Designing a minibinder against regX3

A phenylalanine on a loop stands out in this otherwise helical site on regX3, a sensory transduction protein from Actinomycetes. The helices beside it present several alanines, a tyrosine and an arginine to an 82-residue minibinder. Nothing here has been tested at the bench, so every structure and every effect on binding is a model's prediction.

Target sequence: MGETFQNRKEPPDGAEPATSVDPMQQETPRGQEARGQQTTEVVVVEDDPTVRAAVGAYLRANGYEVSSFGDGVSARTALRERTPDVVIVDRMLPGISGDELCRDLRSFSDVPIMMLTALGQVDDRIEGFEFGVDDYLAKPFSLRELSMRVGALVRRAQAVQAAAGEVRAGVFAIDPLRRRVWVRGEEIALTGREYDLLLFLARNEGRALGREELLREAWGWSFGEASTVTVHVRRLREKIEQDPRDPVHLRTEWGVGYRFSSDGDRS

Starting binder: SAEIFAKAARWVLKSAGMSSEEAEKIVKSFSKMYEKISSGSDEKDRLKEFEKLKRAIKKEPRLDAFTVPILIYLLEEMYKDQ

Structure prediction before any mutation:
């Protein structure tokens, strides 16, 4: 019950729909302290009532909040309404198969998925890899092993978010996993190159970055014209600066390149 | 059902490192008590038997501090599903 608004219209910190930015609101990282009692949520999709009950009980005793479903149709409905922190899915389900469920989930979510599968099915593992399944666990398995793997998936997802680095600094919020950006609480639409440029700049805040370095690191090119960078800096300024002709966030460092400041350099 | 409860409880006990022989002794006792829950004719009788099994799980000396809560969650989940 109770997620605070971690939903992710804003960088999955959940301030989303609450959407309109009120100019009179004091800036407070309203999303980032969704620090209340956030319990890791696990969805279990398994038609065998013994497996479903035992897995659920074991995970709850290990501090997870668990929702269980006996078929793919009910699971799909629930997962579209709310994305948990981990999904455990049996490959063989009545109604919508585990494969179909995972494929559908991947169309809108990067949530870690562990698939329970029959021992020795090589083709099954290859197909699951194509859907982006994160771990497999062959039946029969121990509940201890399942719980340890769930923990590892949670830790890995948290480390990826930290390394990919949700960037919450100054007026900026960047969610690299979903490639979404908010400036002053408003989500903005960036092209892929504008996004890559902004993310690299934000991760190197305060460094003056030359055009050649930007081409290499944000474009992945070892060649190219510096004008490509200049054009994209201009386009990015038009989207992130209150006045693009007097930038405070993405400034030219004459003779070197560009420098990013999340709070602006005018202070 | 008592059979599903017995299978799940046995799996929990074995996952906690209990031998199959020891787990079966405990499961046999607890699943007999679970049968009384599932065969109860009204809610008061079923609740009474549910609380008896819950206390038996908590008092079972062969269960450690990690295993007791797992079995309690299992019992509660299956009781709701009746």
């Amino acid at each position: 019950m109770g997620e605070t608004f971690q939903n992710r219209k804003e960088p999955p910190d959940g301030a989303e729909p609450a959407t309109s930015v009120d100019p009179m609101q004091q800036e407070t990282p309203r999303g980032q302290e969704a620090r209340g009692q956030q319990t890791t949520e696990v969805v279990v999709v398994e038609d065998d009532p013994t497996v479903r009950a035992a897995v659920g009980a074991y995970l709850r005793a290990n501090g997870y909040e668990v929702s269980s479903f006996g078929d793919g149709v009910s699971a799909r409905t629930a997962l579209r309404e709310r994305t948990p922190d981990v999904v455990i899915v049996d490959r063989m389900l009545p109604g919508i198969s585990g494969d179909e469920l995972c494929r559908d989930l991947r169309s809108f979510s990067d949530v870690p998925i562990m698939m329970l599968t029959a021992l020795g099915q090589v083709d099954d593992r290859i197909e699951g890899f194509e859907f982006g399944v994160d771990d497999y666990l062959a039946k029969p398995f121990s509940l201890r092993e399942l719980s340890m793997r769930v923990g590892a998936l949670v830790r890995r997802a948290q480390a990826v978010q930290a390394a990919a680095g949700e960037v919450r600094a100054g007026v900026f919020a960047i969610d690299p996993l979903r490639r979404r950006v908010w400036v002053r609480g408003e989500e903005i639409a960036l092209t892929g190159r504008e996004y890559d440029l902004l993310l690299f700049l934000a991760r190197n805040e305060g460094r003056a970055l030359g055009r050649e370095e930007l081409l290499r690191e944000a474009w992945g090119w070892s060649f190219g014209e510096a004008s490509t960078v200049t054009v994209h800096v201009r386009r990015l300024r038009e989207k992130i600066e209150q006045d693009p002709r007097d930038p405070v966030h993405l400034r030219t460092e004459w003779g070197v390149g560009y420098r990013f400041s999340s709070d602006g350099d005018r202070s | 059902s008592a059979e599903i409860f017995a299978k799940a409880a046995r799996w929990v006990l074995k996952s906690a490192g209990m031998s199959s022989e020891e787990a079966e002794k405990i499961v046999k006792s607890f699943s007999k008590m679970y049968e009384k829950i599932s065969s109860g004719s009204d809610e008061k009788d079923r609740l009474k038997e549910f609380e008896k099994l819950k206390r038996a799980i908590k008092k079972e000396p062969r269960l450690d501090a990690f295993t007791v809560p797992i079995l309690i969650y299992l019992l509660e989940e299956m009781y709701k599903d009746q």

From the binder's helix 1, I4, K7, A8 and S15 meet target P49, T50, A54 and L143 respectively, while W11 reaches toward that phenylalanine, F141. From helix 4, I70, Y73 and L74 cover the target stretch from A53 to A61, and E77 forms a salt bridge with target R60. All substitutions are in the binder, each made on the best design so far.

Design 1. A8V is predicted to diminish binding sharply. The original alanine in helix 1 sits against target A54, and with valine the model cannot place the binder reliably. Two facing alanines let helices approach closely, so there is probably no room for a branched side chain.

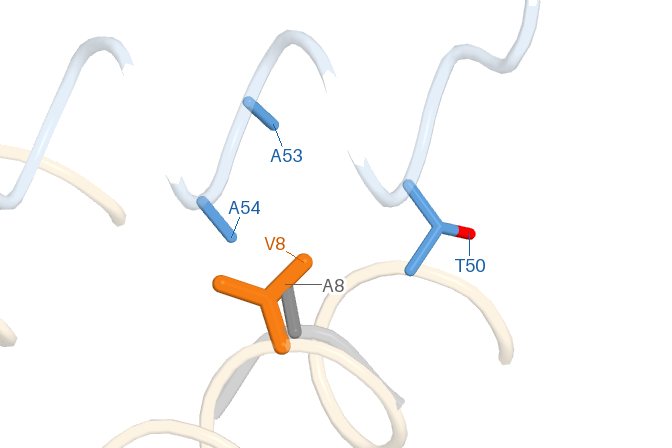
A8V near target T50, A53 and A54, with the old side chain in gray, the new one in orange and target residues in blue. These views use one predicted model apiece and draw its polar contacts as dashes; the text counts only contacts that most of the models share.

Design 2. I70M with E77L, both in helix 4, scores far below the starting design. I70 lies across target A57, Y58 and A61, and E77 pairs with target R60, but the variant has no dependable docking position. Methionine is longer and floppier than isoleucine, and leucine cannot form a salt bridge. Either could be responsible.

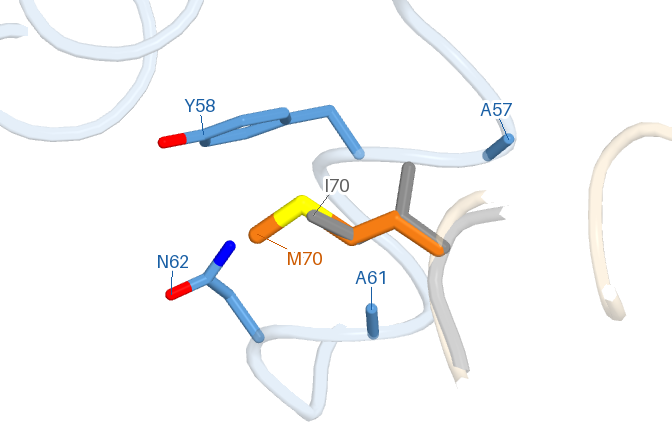
I70M beside target A57, Y58, A61 and N62.

Design 3. W11L is a poorer predicted binder. Tryptophan contacts target V51, A54, F141 and L143 and hydrogen-bonds to the F141 backbone. Leucine reaches only target T50 and A54, and the binder shifts, bringing its L74 against target A57. Leucine seems too short to bridge the target's helix and loop.

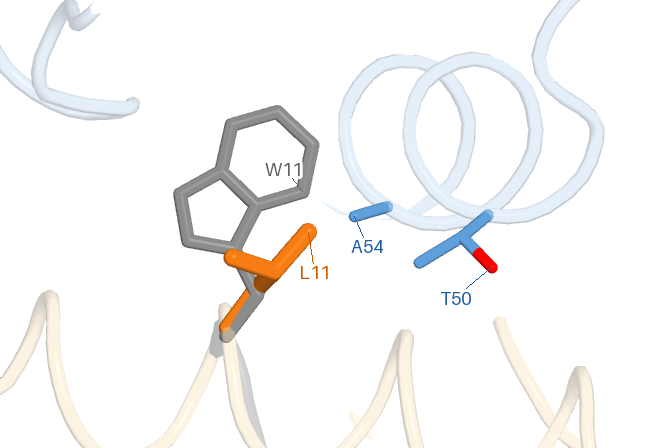
W11L with target T50 and A54.

Design 4. A8G underperforms badly in silico. Where alanine rests against target A54, glycine only grazes T50 and A54. Removing the methyl group probably leaves a gap, and glycine also tends to destabilize helices. Together with the valine result, this suggests a narrow size preference.

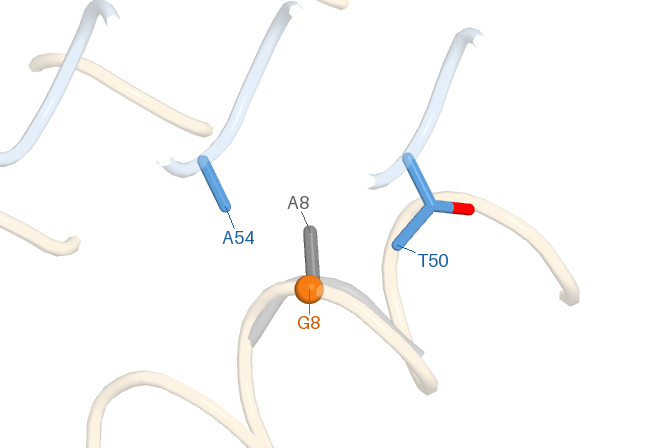
A8G facing target T50 and A54.

Design 5. W11F is predicted to be roughly neutral. Phenylalanine keeps target A54, F141 and L143 but loses V51 and the hydrogen bond. The binder moves, and its V12 now meets target L143. Set against leucine, this suggests that an aromatic ring reaching the loop matters more than the hydrogen bond. The starting design remains the best design so far.

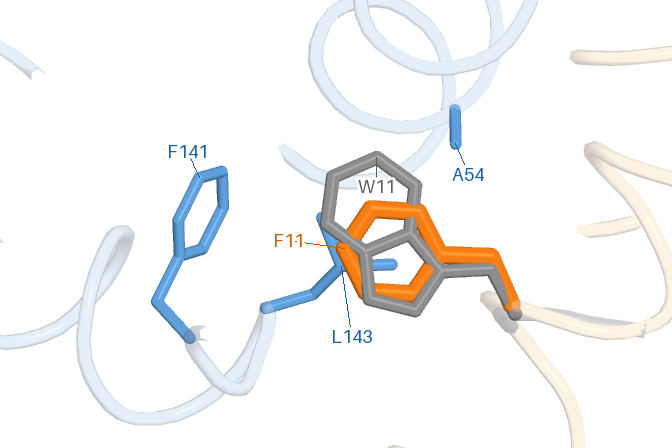
W11F among target A54, F141 and L143.

Design 6. I70V is predicted to boost binding. Valine is one carbon smaller yet touches the same target residues, A57, Y58 and A61, and binder F66 gains contact with A61. The shorter side chain may let helix 4 settle more snugly on this alanine-rich surface. This becomes the best design so far, and V70 is carried forward.

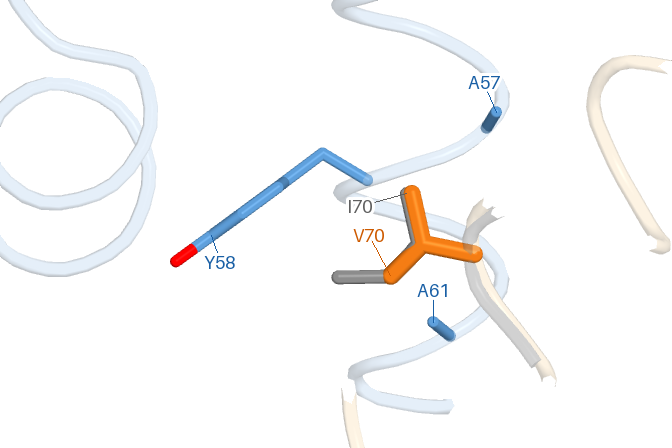
I70V against target A57, Y58 and A61.

Design 7. A8L is predicted to be strongly deleterious. The alanine contact with target A54 gives way to a complex that the model cannot resolve with confidence. Leucine suits helices well, so the likely problem is bulk, as with valine.

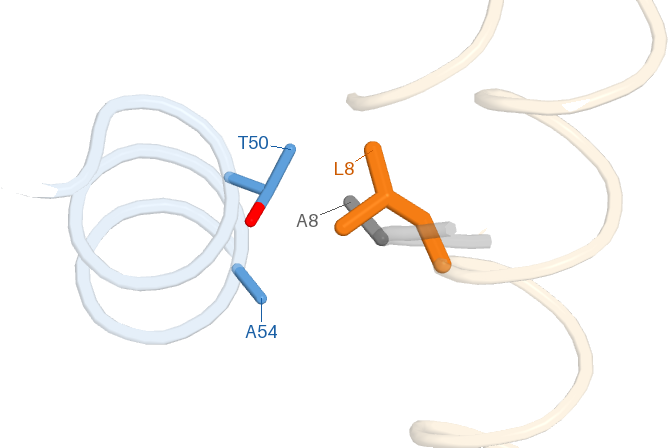
A8L next to target T50 and A54.

Design 8. S15W scores far below the best design so far. Serine in helix 1 lies against target L143, whereas tryptophan only brushes target A53, with the binder docked differently. A large ring beside a leucine could add hydrophobic contact, but here it apparently does not fit the original arrangement.

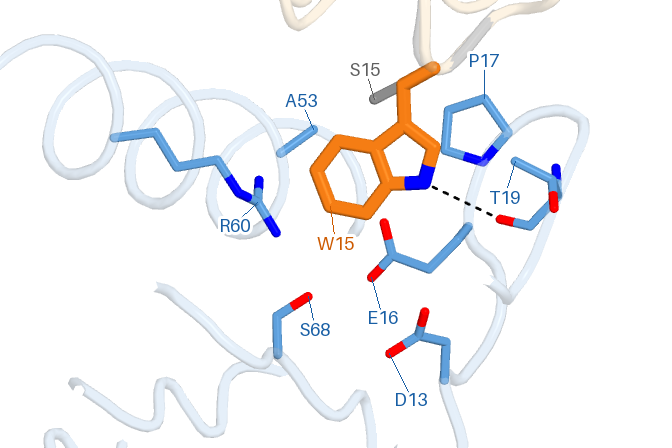
S15W with target residues including E16, P17, A53 and R60.

Design 9. F66L with L74F is a much poorer predicted binder. In helix 4, F66 covers target Y58, A61 and N62, and L74 meets target A53. Once they are swapped, no trustworthy binding mode emerges. Losing the ring near Y58 or crowding A53 could explain it, and the two are not separated.

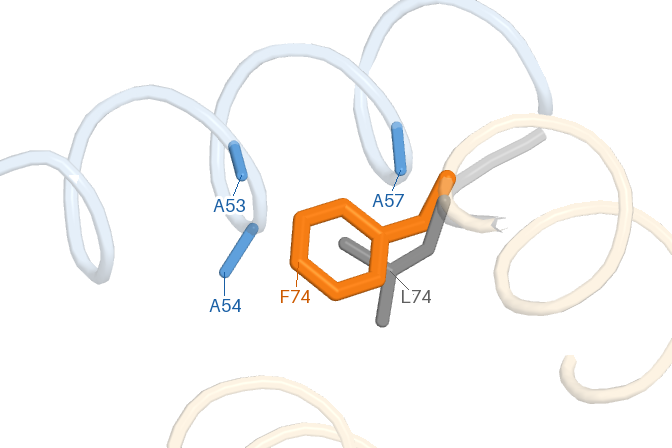
L74F near target A53, A54 and A57.

Design 10. A8E with S15H is predicted to weaken binding severely. The small originals meet target A54 and L143, and the variant's placement is uncertain. Glutamate brings bulk and charge to a close nonpolar contact, while histidine adds a ring beside L143. Both positions have already fared badly when enlarged alone, so either may suffice.

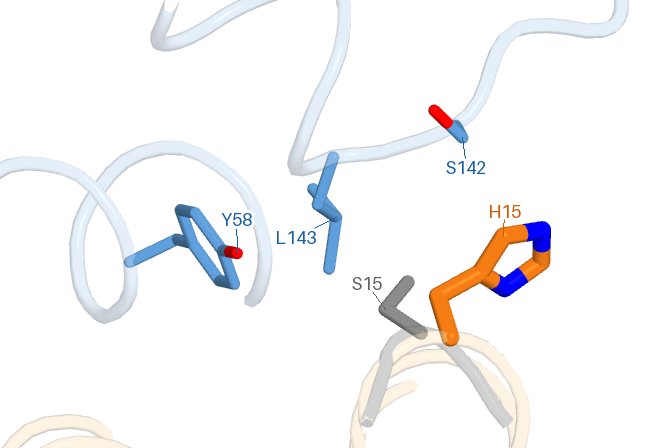
S15H near target Y58, S142 and L143.

Design 11. W11L with F66Y underperforms by a wide margin in silico. Leucine keeps only A54 of tryptophan's target partners, and tyrosine holds no consistent contact where phenylalanine covers target Y58, A61 and N62. The binder shifts, again bringing its L74 to target A57. W11L is already unfavorable alone. The added hydroxyl may compound that, but F66Y is never tried separately.

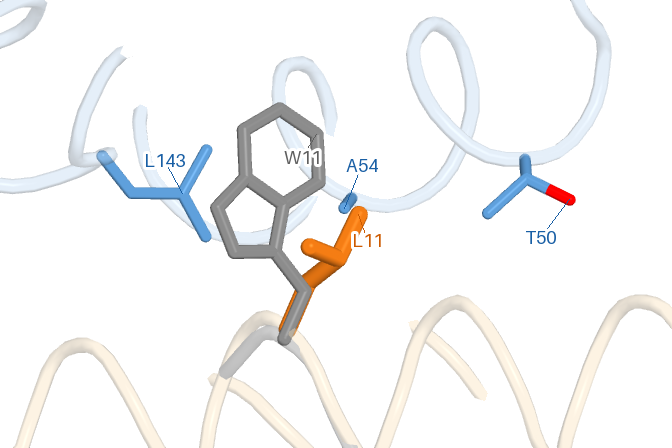
W11L with target T50, A54 and L143.

Design 12. K7L with V70Q is predicted to be highly deleterious. K7 lies along target T50 and V70 across target A57, Y58 and A61, but the model finds no convincing position for the variant. Glutamine puts a longer, polar side chain on a largely nonpolar patch, which is a plausible cause, although losing the lysine may also matter.

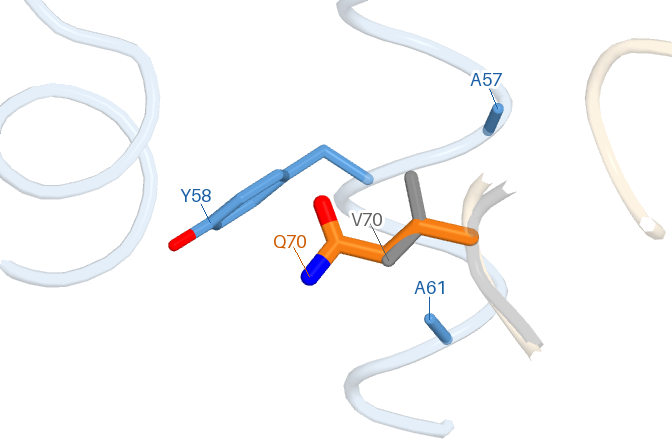
V70Q beside target A57, Y58 and A61.

Design 13. K7R scores about level with the best design so far. Arginine contacts target T50 just as lysine does, and both offer a long, flexible chain with a positive tip. K7 stays.

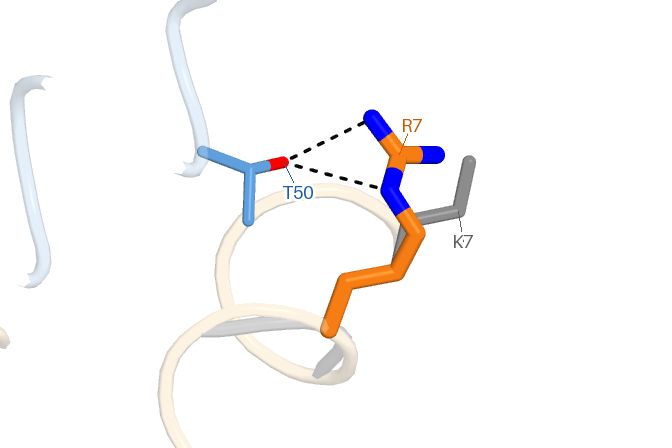
K7R alongside target T50.

Design 14. L74H is predicted to diminish binding greatly. Leucine rests on target A53, and with histidine the docking becomes unreliable. An alanine methyl offers a polar ring no hydrogen-bonding partner. Phenylalanine here also accompanies a poor result, so ring shape may matter as well as polarity.

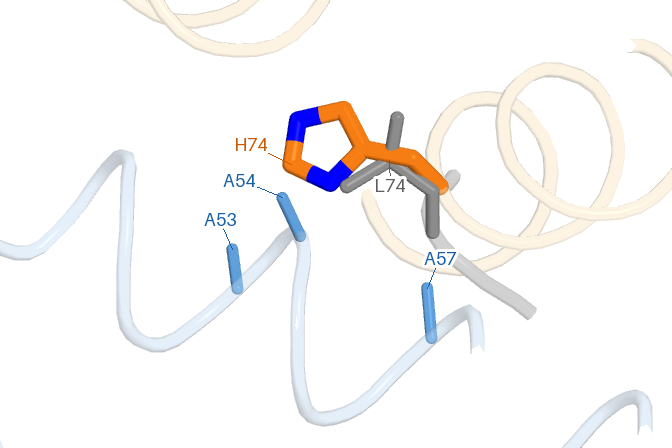
L74H near target A53, A54 and A57.

Design 15. V12I with P69K is a better predicted binder. In helix 1, isoleucine only skims target L143, as valine does. In helix 4, lysine makes fuller contact with target A61 than proline does. Its long side chain may add packing, and removing proline may steady the helix, but neither substitution is isolated. Both are kept.

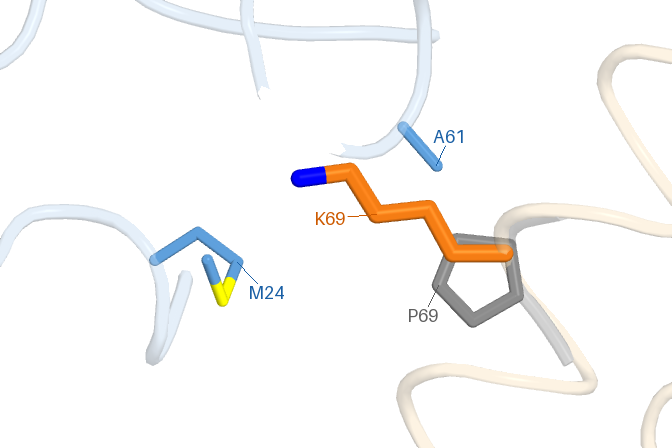
P69K with target M24 and A61.

The best design overall is design 15, carrying V12I, P69K and I70V. It scores far above the starting design, and its interface is modelled with confidence.

Final binder: SAEIFAKAARWILKSAGMSSEEAEKIVKSFSKMYEKISSGSDEKDRLKEFEKLKRAIKKEPRLDAFTVKVLIYLLEEMYKDQ

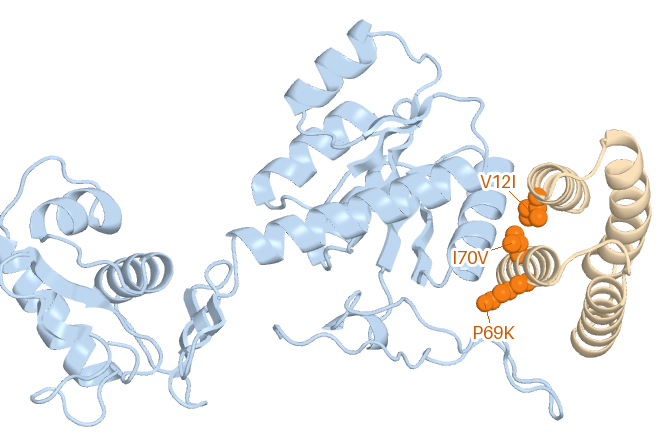
The whole final complex, with the target in pale blue, the binder in pale orange and side chains that differ from the start as orange spheres.

The predictions favor a close, mostly nonpolar fit from two binder helices. In helix 1, they favor alanine at position 8 against target A54 and an aromatic residue at 11 reaching target F141 and L143. The hydrogen bond to F141 looks dispensable and is absent from the final model. Serine suits position 15, and lysine or arginine suits 7.

In helix 4, they favor valine at 70 over target A57, Y58 and A61, and leucine at 74 against target A53. F66, K69, Y73 and the E77 salt bridge to target R60 complete that face, although none is tested alone.

The predictions argue against anything larger or smaller than alanine at 8, leucine at 11, tryptophan at 15 and histidine at 74. Longer or polar side chains at 70 also look risky, on the weaker evidence of paired substitutions.